# Nanobody substitutions against a HicB family antitoxin

Target, a type II toxin-antitoxin system HicB family antitoxin (possibly one domain of it): MRKLTCYAWGRPGDWEAICVDYDLPAQGETLDEVRRELADAVDTYLEYVADLPASERQAFLNRKAPLSLRLRLSLESKASQVLTALRLTSDRGGLARARFVVTPTA

Starting nanobody: EVQLQESGGGLVQAGGSLRLSCAASGSLSNILLRGWYRQAPGKQREVVAVILSSGTTLYVDSVKGRFTISRDNAKNTVYLQMNSLKPEDTAVYYCNVYKINEPKPDEWGKGTLVTVSS

Predicted structure:
């Protein structure tokens, strides 16, 4: 089972997410919804790729979000975890952030 | 349900260019990707290029550097700019939409013929 690295960010009612291993986005109103939408997009993408001729699949499986974006999302997620651990600020109106893993059902 | 209409095919000499268009109408929600496929006589249909909902583009190796997929969201239209055409590019070109989490995820156009003479 391959584990795929994903990030989400947002405010109540307005969440976005990305699976950086395939550069697949999702949107939703809650964190749980955007996680489900992203998991559905990943499963659908892999079903699409599985139906391609074998010689064409690698171009679709060997693509990630740009390195600069992956590094930025990783740093922003770690910074958010540090601020939460230090109990710095509430009421700022800043974006909530999460890092999570999607495991394809196929 | 989505209806797709291709246009822009025709006869062109090797080294020439064509631009295909695929206008979409109907329900365009929940799209994973839109793309171009081709089928030469006696061969299986093959993917040529796709554009993901994010705007990211992917190409098979045989067309990289020669073909460019793009979109105009205001017109619900996807394009394939084909440059430096070769006789082996001769095929019927189909546009396609692939939807997320649907029992029948794909929708296809009727195709447009591209003939590249040597």
């Amino acid at each position: 089972m391959r584990k795929l690295t994903c990030y989400a960010w947002g405010r109540p009612g307005d969440w976005e997410a990305i699976c950086v291993d395939y550069d697949l986005p999702a949107q939703g109103e809650t964190l749980d919804e955007v996680r489900r939408e992203l998991a559905d997009a990943v499963d659908t993408y892999l079903e699409y790729v599985a139906d391609l001729p074998a010689s064409e699949r690698q171009a679709f499986l060997n693509r990630k979000a740009p390195l600069s974006l992956r590094l930025r999302l990783s740093l922003e997620s770690k910074a958010s975890q540090v601020l939460t651990a230090l109990r710095l600020t509430s009421d700022r109106g800043g974006l909530a952030r999460a890092r999570f893993v999607v495991t394809p059902t196929a | 349900e989505v209806q797709l209409q291709e246009s822009g095919g025709g006869l062109v000499q090797a080294g020439g260019s064509l631009r295909l268009s695929c206008a979409a109408s109907g329900s365009l929600s929940n799209i994973l990707l839109r793309g171009w496929y081709r089928q030469a006589p006696g061969k299986q249909r093959e993917v040529v290029a796709v554009i993901l909902s994010s705007g990211t583009t992917l190409y098979v190796d045989s067309v990289k550097g020669r073909f460019t997929i793009s979109r105009d969201n205001a017109k619900n239209t996807v394009y394939l700019q084909m440059n430096s055409l070769k006789p082996e590019d001769t095929a019927v070109y189909y546009c396609n939409v692939y939807k997320i989490n649907e029992p029948k995820p794909d929708e296809w156009g009727k195709g447009t013929l591209v003939t590249v003479s040597s």

The site on the target is mostly helical, running from Glu37 through Tyr48 to Phe60, with Arg63 in a loop and Asp23, Leu24 and Pro25 on a strand. The nanobody meets it with all three CDR loops and part of its framework. Residues are numbered sequentially along each chain, not by an antibody scheme.

All structures and effects on binding described here come from computation, with no experiment behind them. Each variant is built on and compared with the parent sequence, meaning the best design up to that point. Substituted residues always belong to the nanobody.

Variant 1. Serine goes in place of CDR2 Thr56, which hydrogen-bonds to target Asp23. Predicted binding is improved, and this becomes the parent sequence. Serine keeps the hydrogen bond, and nanobody Leu58 gains contact with target Ala59. Shedding a methyl group may let this part of the nanobody settle closer.

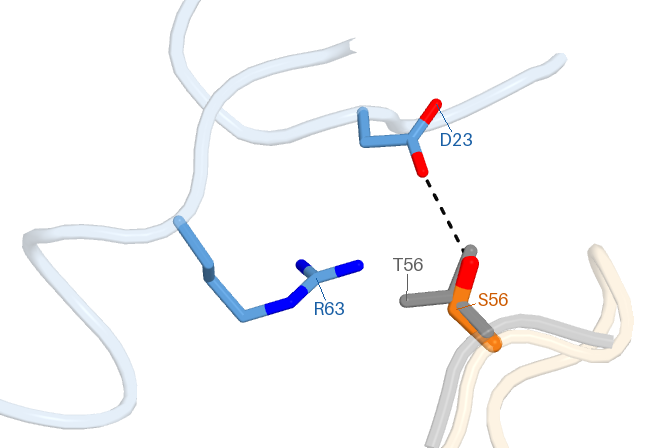
Serine in place of Thr56 beside target Asp23 and Arg63, with the old side chain gray, the new one orange and target residues blue. Here and below, any dashes link polar atoms that lie close in one sampled model; the text goes by what most predictions agree on, which may be fewer bonds.

Variant 2. Phenylalanine in place of Tyr98 removes the hydroxyl from a CDR3 ring lying against target Thr44 and Tyr48. The result is a large predicted loss. The ring keeps its partners and nanobody Val47 reaches target Phe60, but the backbone of nanobody Asn101 loses its hydrogen bond to target Thr44. In this parent sequence, the hydroxyl may help position CDR3.

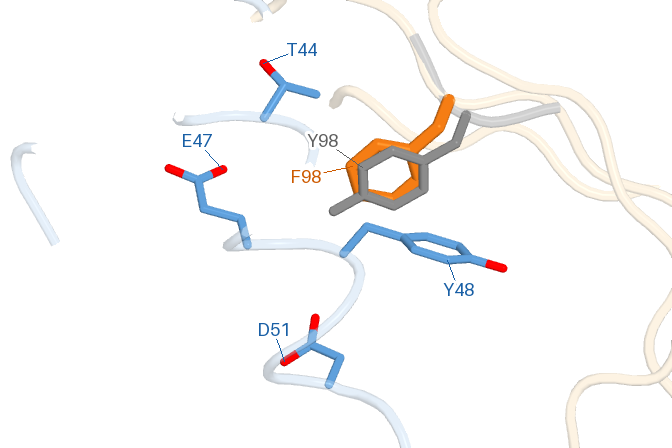
Phenylalanine in place of Tyr98, with target Thr44, Glu47, Tyr48 and Asp51.

Variant 3. Leucine is put in place of CDR2 Ser54, which rests on target Pro25. Predicted binding is sharply reduced. Leucine rests on the same proline, so the contacts do not explain the loss. A greasy side chain may be a poor neighbor for target Asp23.

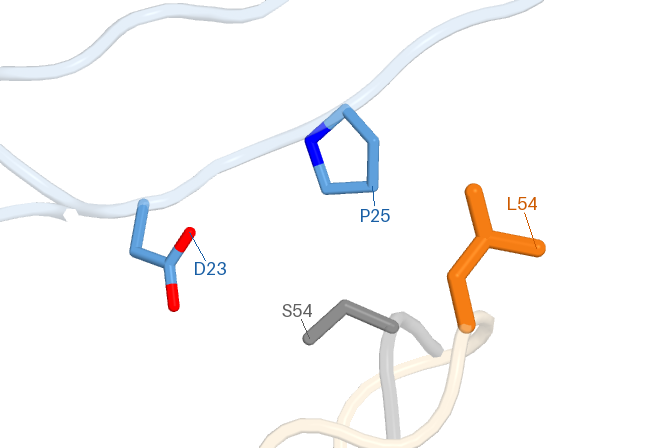
Leucine in place of Ser54, near target Asp23 and Pro25.

Variant 4. This has alanine in place of Ser56, phenylalanine in place of Tyr98 and lysine in place of Ile100. The old residues respectively hydrogen-bond to target Asp23, touch target Thr44 and Tyr48, and cover target Asp40 and Ala41. The variant underperforms badly in silico. Lysine forms a salt bridge with target Glu37 and touches target Ala41 and Thr44, but alanine cannot bond to the aspartate, and the backbone bond from nanobody Asn101 disappears again. Phenylalanine alone is costly in this parent sequence, so the other substitutions cannot be judged.

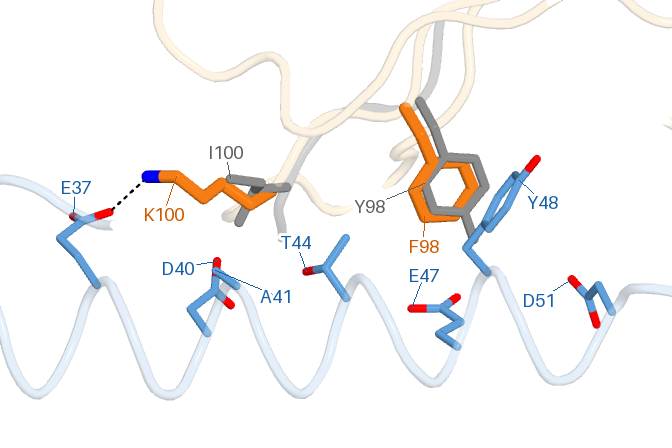
Lysine in place of Ile100 and phenylalanine in place of Tyr98, along the target helix from Glu37 to Asp51.

Variant 5. CDR3 takes phenylalanine in place of Tyr98, valine in place of Ile100 and tyrosine in place of Asn101. Together the original residues cover target Asp40, Ala41, Thr44 and Tyr48. A large predicted loss follows. The model finds no reliable placement for the nanobody, so new contacts cannot be read and no single substitution can be blamed.

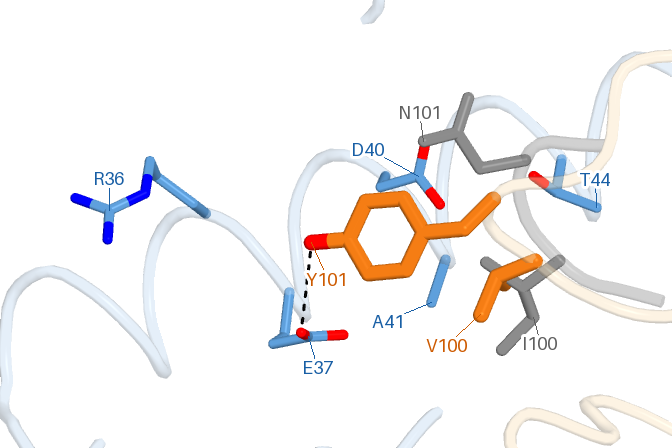
Valine in place of Ile100 and tyrosine in place of Asn101, near target Glu37, Asp40, Ala41 and Thr44.

Variant 6. Glutamate goes in place of CDR2 Leu52, which sits against target Tyr45 and Arg63. Predicted binding is greatly reduced, and the arrangement of the complex becomes uncertain. Although an arginine is nearby, the position probably needs a nonpolar surface, and burying a carboxylate means stripping away its water.

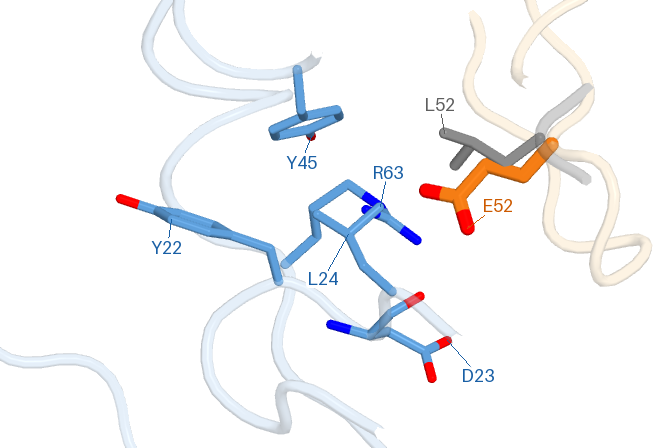
Glutamate in place of Leu52, overlaid on the parent sequence's pose near target Leu24, Tyr45 and Arg63.

Variant 7. CDR2 receives threonine in place of Leu52, lysine in place of Ser53 and asparagine in place of Ser54. The leucine contacts target Tyr45 and Arg63, while Ser53 grazes target Pro25 and Ser54 rests on it. This combination underperforms in silico. Lysine and asparagine both lie against the proline, and asparagine hydrogen-bonds to the side chain and backbone of target Asp23. Threonine, however, leaves the tyrosine and only brushes the arginine, which may outweigh the added bonds.

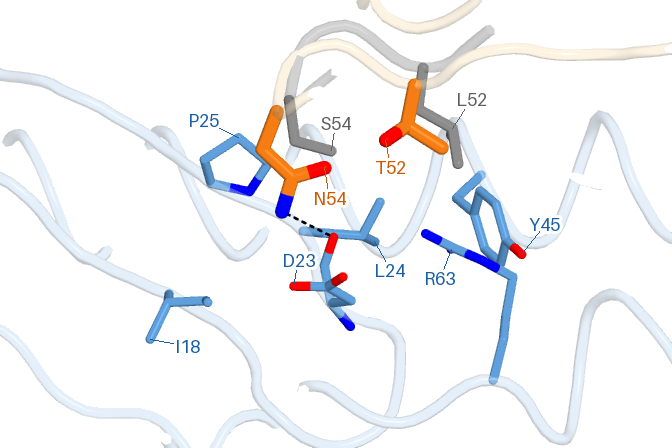
Asparagine in place of Ser54 and threonine in place of Leu52, with target Asp23, Leu24, Pro25, Tyr45 and Arg63.

Variant 8. Leucine is put in place of CDR3 Lys104, which has no consistent contact with the target. There is a predicted gain, and the variant becomes the parent sequence. Leucine lies against target Glu47, Tyr48 and Asp51, probably extending the nonpolar cover around the tyrosine ring. Nanobody Val47 gains a backbone hydrogen bond to target Glu56 and contact with target Phe60, while nanobody Tyr98 moves off target Thr44.

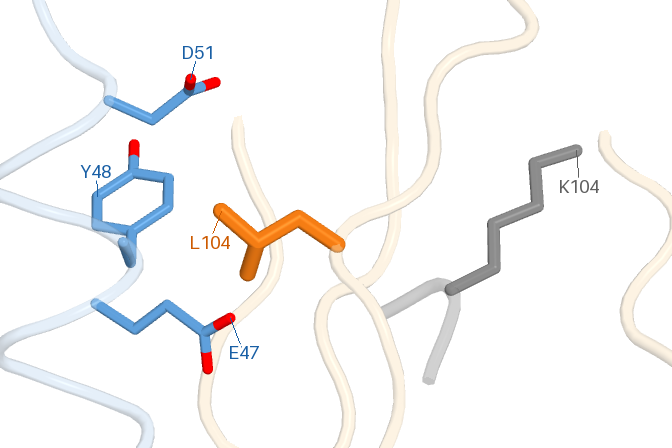
Leucine in place of Lys104 beside target Glu47, Tyr48 and Asp51, with the earlier nanobody overlaid on the new pose.

Variant 9. Tyrosine goes in place of CDR1 Leu32, which nestles against target Thr44 and Tyr45. Predicted binding is strongly reduced. Tyrosine keeps both partners and hydrogen-bonds to the threonine's backbone, but nanobody Leu52 loses touch with target Arg63. The ring may be too bulky to fit without disturbing CDR2.

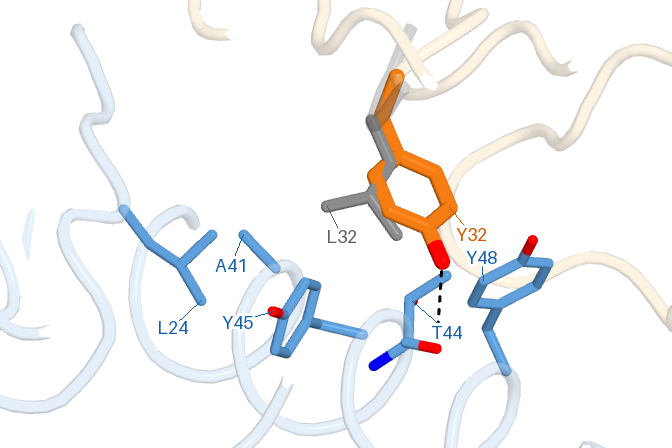
Tyrosine in place of Leu32, among target Leu24, Ala41, Thr44, Tyr45 and Tyr48.

Variant 10. Threonine is put in place of Ser53, which just brushes target Pro25. Predicted binding is essentially unchanged, and the parent sequence stays. Threonine makes no lasting contact, suggesting that the position lies at the rim of the interface.

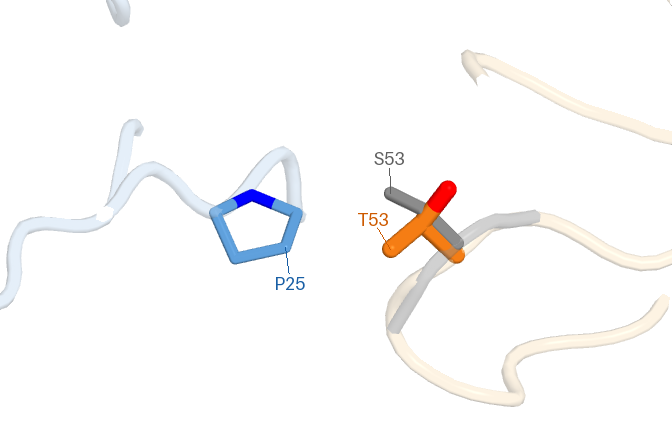
Threonine in place of Ser53, near target Pro25.

Variant 11. This has proline in place of Leu52, the residue against target Tyr45 and Arg63. It falls far short of the parent sequence in silico. Proline keeps the arginine but loses the tyrosine. Nanobody Leu33 now touches that tyrosine and nanobody Ser56 bonds to the arginine, apparently without compensating. Proline's short reach and constrained backbone could both contribute.

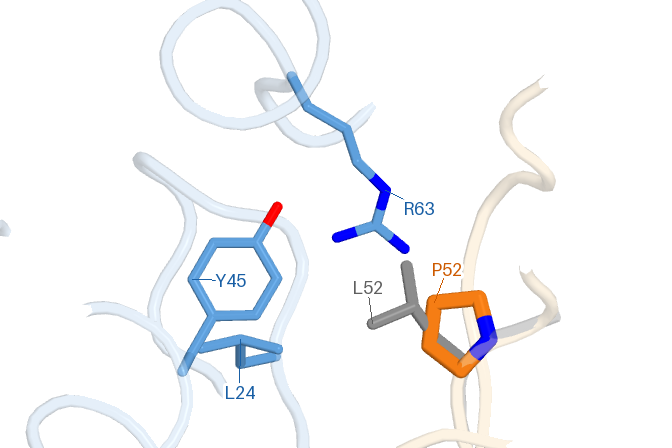
Proline in place of Leu52, with target Leu24, Tyr45 and Arg63.

Variant 12. Asparagine goes in place of Leu32, which contacts target Thr44 and Tyr45. The predicted loss is large, and no dependable model of the complex emerges. Asparagine is close to leucine in size, so its polarity is the likely problem.

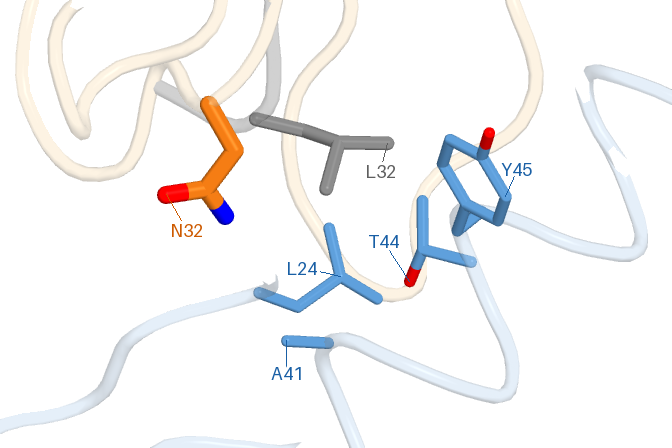
Asparagine in place of Leu32, overlaid on the parent sequence's pose near target Thr44 and Tyr45.

Variant 13. Phenylalanine is put in place of CDR1 Leu33, which lies against target Tyr48. Predicted binding is much reduced. The new ring touches the same tyrosine, leaving no obvious cause among the contacts. A rigid ring may simply fit this space less well.

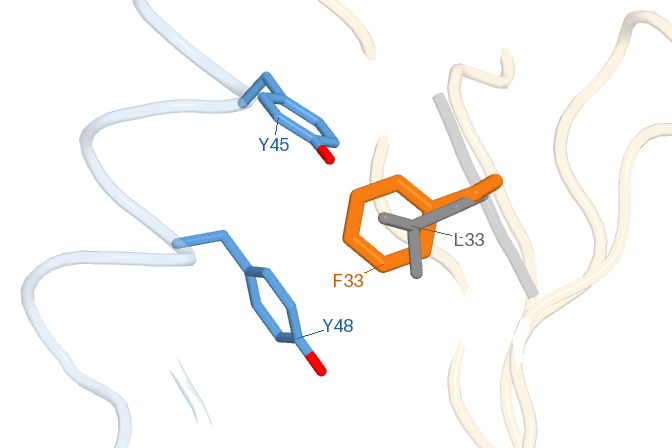
Phenylalanine in place of Leu33, beside target Tyr45 and Tyr48.

Variant 14. Phenylalanine again goes in place of Tyr98, whose only partner is now target Tyr48. This time predicted binding is about unchanged, and tyrosine is retained. The ring contact persists, as does the backbone bond from nanobody Asn101. Unlike variant 2, this variant carries Leu104, which may steady CDR3 enough to make the hydroxyl dispensable.

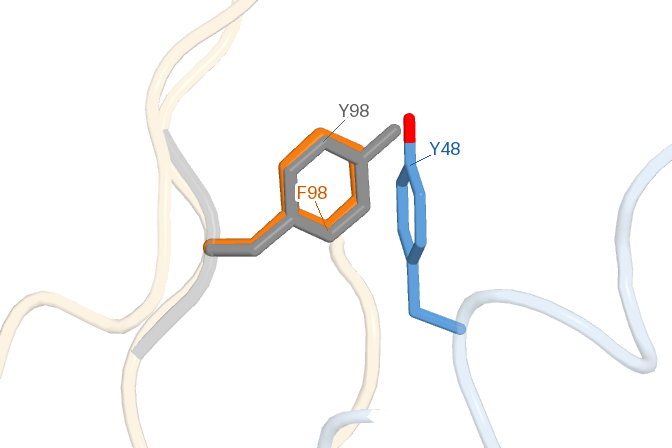
Phenylalanine in place of Tyr98, against target Tyr48.

Variant 15. This combines phenylalanine in place of Leu52, valine in place of Leu58 and arginine in place of Asn101. Leu52 touches target Tyr45 and Arg63, and Leu58 touches target Ala59, Phe60 and Arg63. Asn101 hydrogen-bonds to target Asp40 and, through its backbone, to target Thr44. The variant outperforms in silico and becomes the parent sequence. Phenylalanine adds target Leu24 to its partners, valine keeps only target Phe60, and arginine forms salt bridges with target Glu37 and Asp40 while preserving the backbone bond. Nanobody Leu33 reaches target Tyr45, and nanobody Ser56 switches from target Asp23 to Arg63. Fuller packing and complementary charge are both plausible causes, but neither is isolated.

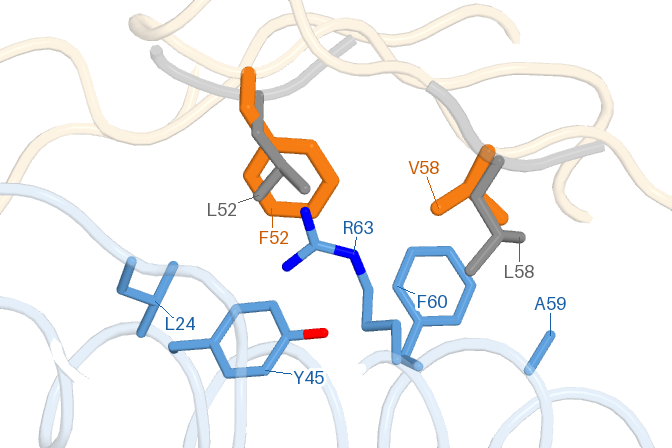
Phenylalanine in place of Leu52 and valine in place of Leu58, with target Leu24, Tyr45, Ala59, Phe60 and Arg63.

Variant 16. Aspartate goes in place of both Ser54 and Arg101, and tyrosine in place of Pro105. The serine rests on target Pro25, the arginine pairs with target Glu37 and Asp40, and Pro105 has no stable contact. The outcome is a large predicted loss. The salt bridges vanish, the new aspartates sit near target Asp23 and Asp40 respectively, and tyrosine finds no partner. Charge repulsion is a likely cause, though its share at each position is unknown.

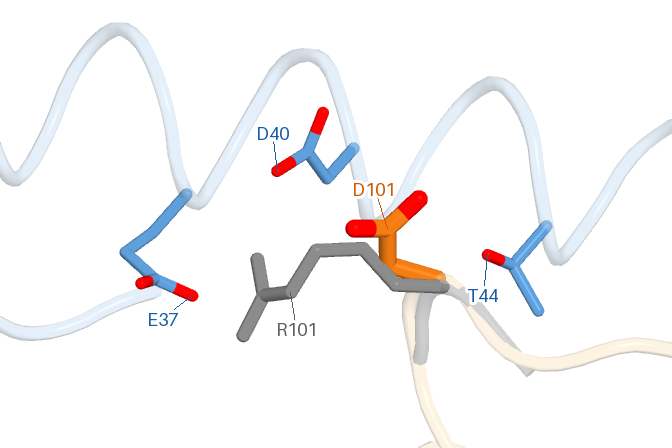
Aspartate in place of Arg101, facing target Glu37, Asp40 and Thr44.

Variant 17. This has glutamine in place of Ser54, arginine in place of Lys99 and lysine in place of Arg101. The old residues respectively touch target Pro25, graze target Thr44, and pair with target Glu37 and Asp40. Predicted binding is effectively unchanged, so the parent sequence stays. Glutamine adds a hydrogen bond to the backbone of target Asp23, the new arginine still only skims the threonine, and lysine keeps the salt bridge to target Asp40 alone. Preserving polarity and charge may be enough, although offsetting effects are possible.

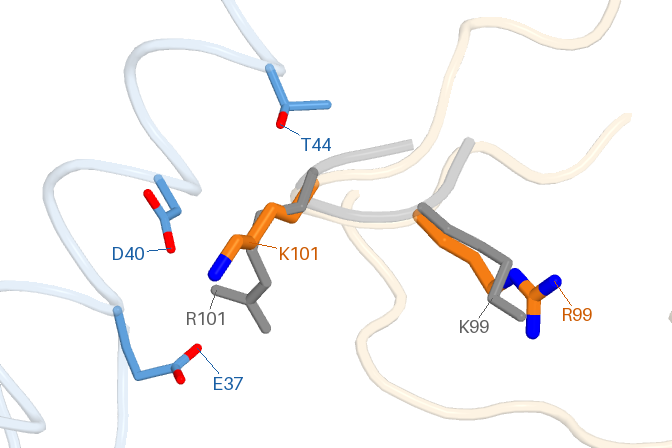
Lysine in place of Arg101 and arginine in place of Lys99, with target Glu37, Asp40 and Thr44.

Variant 18. Leucine goes in place of Phe52, and glycine in place of both Arg101 and Pro103. The phenylalanine contacts target Leu24, Tyr45 and Arg63, the arginine bridges target Glu37 and Asp40, and the proline has no regular partner. Predicted binding is reduced. Leucine holds only the tyrosine, Gly101 keeps only the backbone bond to target Thr44, and Gly103 skims target Glu47. Thinner packing, lost charge and a more flexible CDR3 could each contribute.

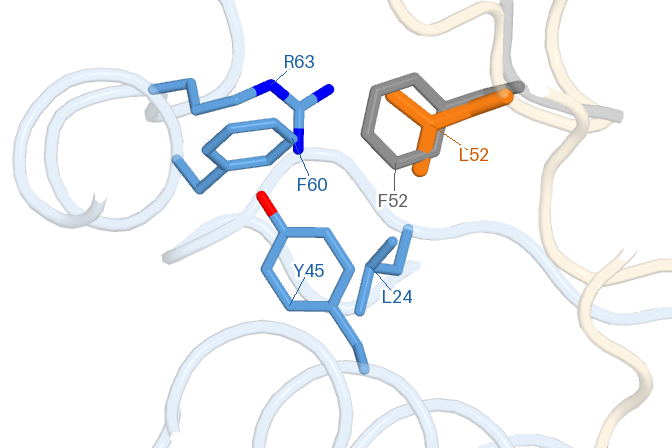
Leucine in place of Phe52, among target Leu24, Tyr45, Phe60 and Arg63.

Variant 19. This has methionine in place of Leu32, histidine in place of Val50 and proline in place of Glu102. The leucine touches target Thr44 and Tyr45, the valine touches target Phe60, and the glutamate makes no steady contact. The variant underperforms heavily in silico. Methionine trades the threonine for target Leu24, histidine hydrogen-bonds to target Tyr48, and proline stays clear of the target. The whole nanobody shifts, and its Val47 loses hold of target Glu56. Crowding at position 32 or 50 may be responsible.

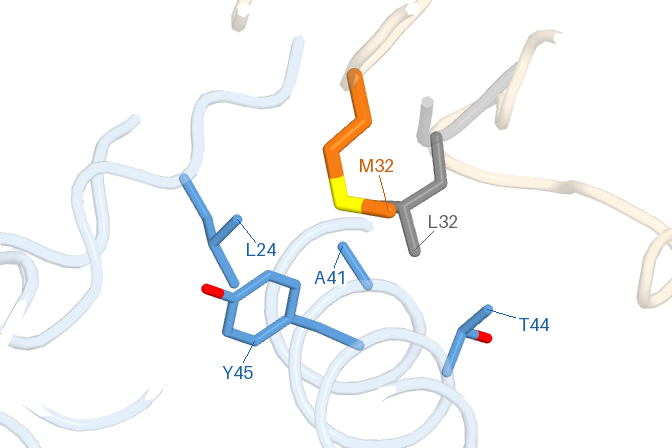
Methionine in place of Leu32, with target Leu24, Ala41, Thr44 and Tyr45.

The best design overall is variant 15, which carries Phe52, Ser56, Val58, Arg101 and Leu104. Its predicted binding is greatly improved over the starting nanobody, and its interface is modelled with confidence.

Final nanobody: EVQLQESGGGLVQAGGSLRLSCAASGSLSNILLRGWYRQAPGKQREVVAVIFSSGSTVYVDSVKGRFTISRDNAKNTVYLQMNSLKPEDTAVYYCNVYKIREPLPDEWGKGTLVTVSS

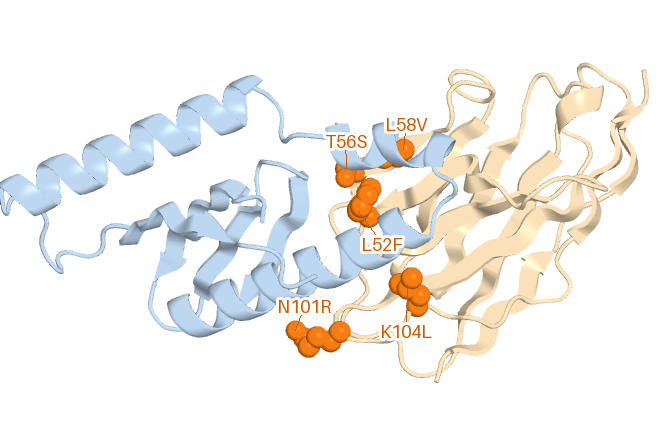
The final complex, with the target pale blue, the nanobody pale orange and side chains that differ from the start as orange spheres.

The predictions favor close nonpolar packing around the target's aromatic residues. Nanobody Leu32, Leu33 and a large hydrophobic residue at 52, here phenylalanine, surround target Tyr45. Nanobody Leu33, Tyr37, Tyr98 and Leu104 enclose target Tyr48, with Tyr37 also hydrogen-bonding to it. Valines at nanobody positions 47, 50 and 58 cover target Phe60.

At the edges, the predictions favor serine at nanobody position 56 and a neutral polar residue at 54. A positive side chain at 101 appears to suit target Glu37 and Asp40, though it is only tested alongside other substitutions. That residue's backbone bond to target Thr44 also seems worth preserving.

The predictions argue against aromatic rings at nanobody positions 32 and 33, asparagine at 32, polar residues or proline at 52, leucine at 54, and probably acids facing target Asp23 and Asp40. Tyrosine is the safer choice at 98, since phenylalanine is tolerated only once Leu104 is present. An added hydrogen bond or salt bridge is not enough to justify disturbing the packed center.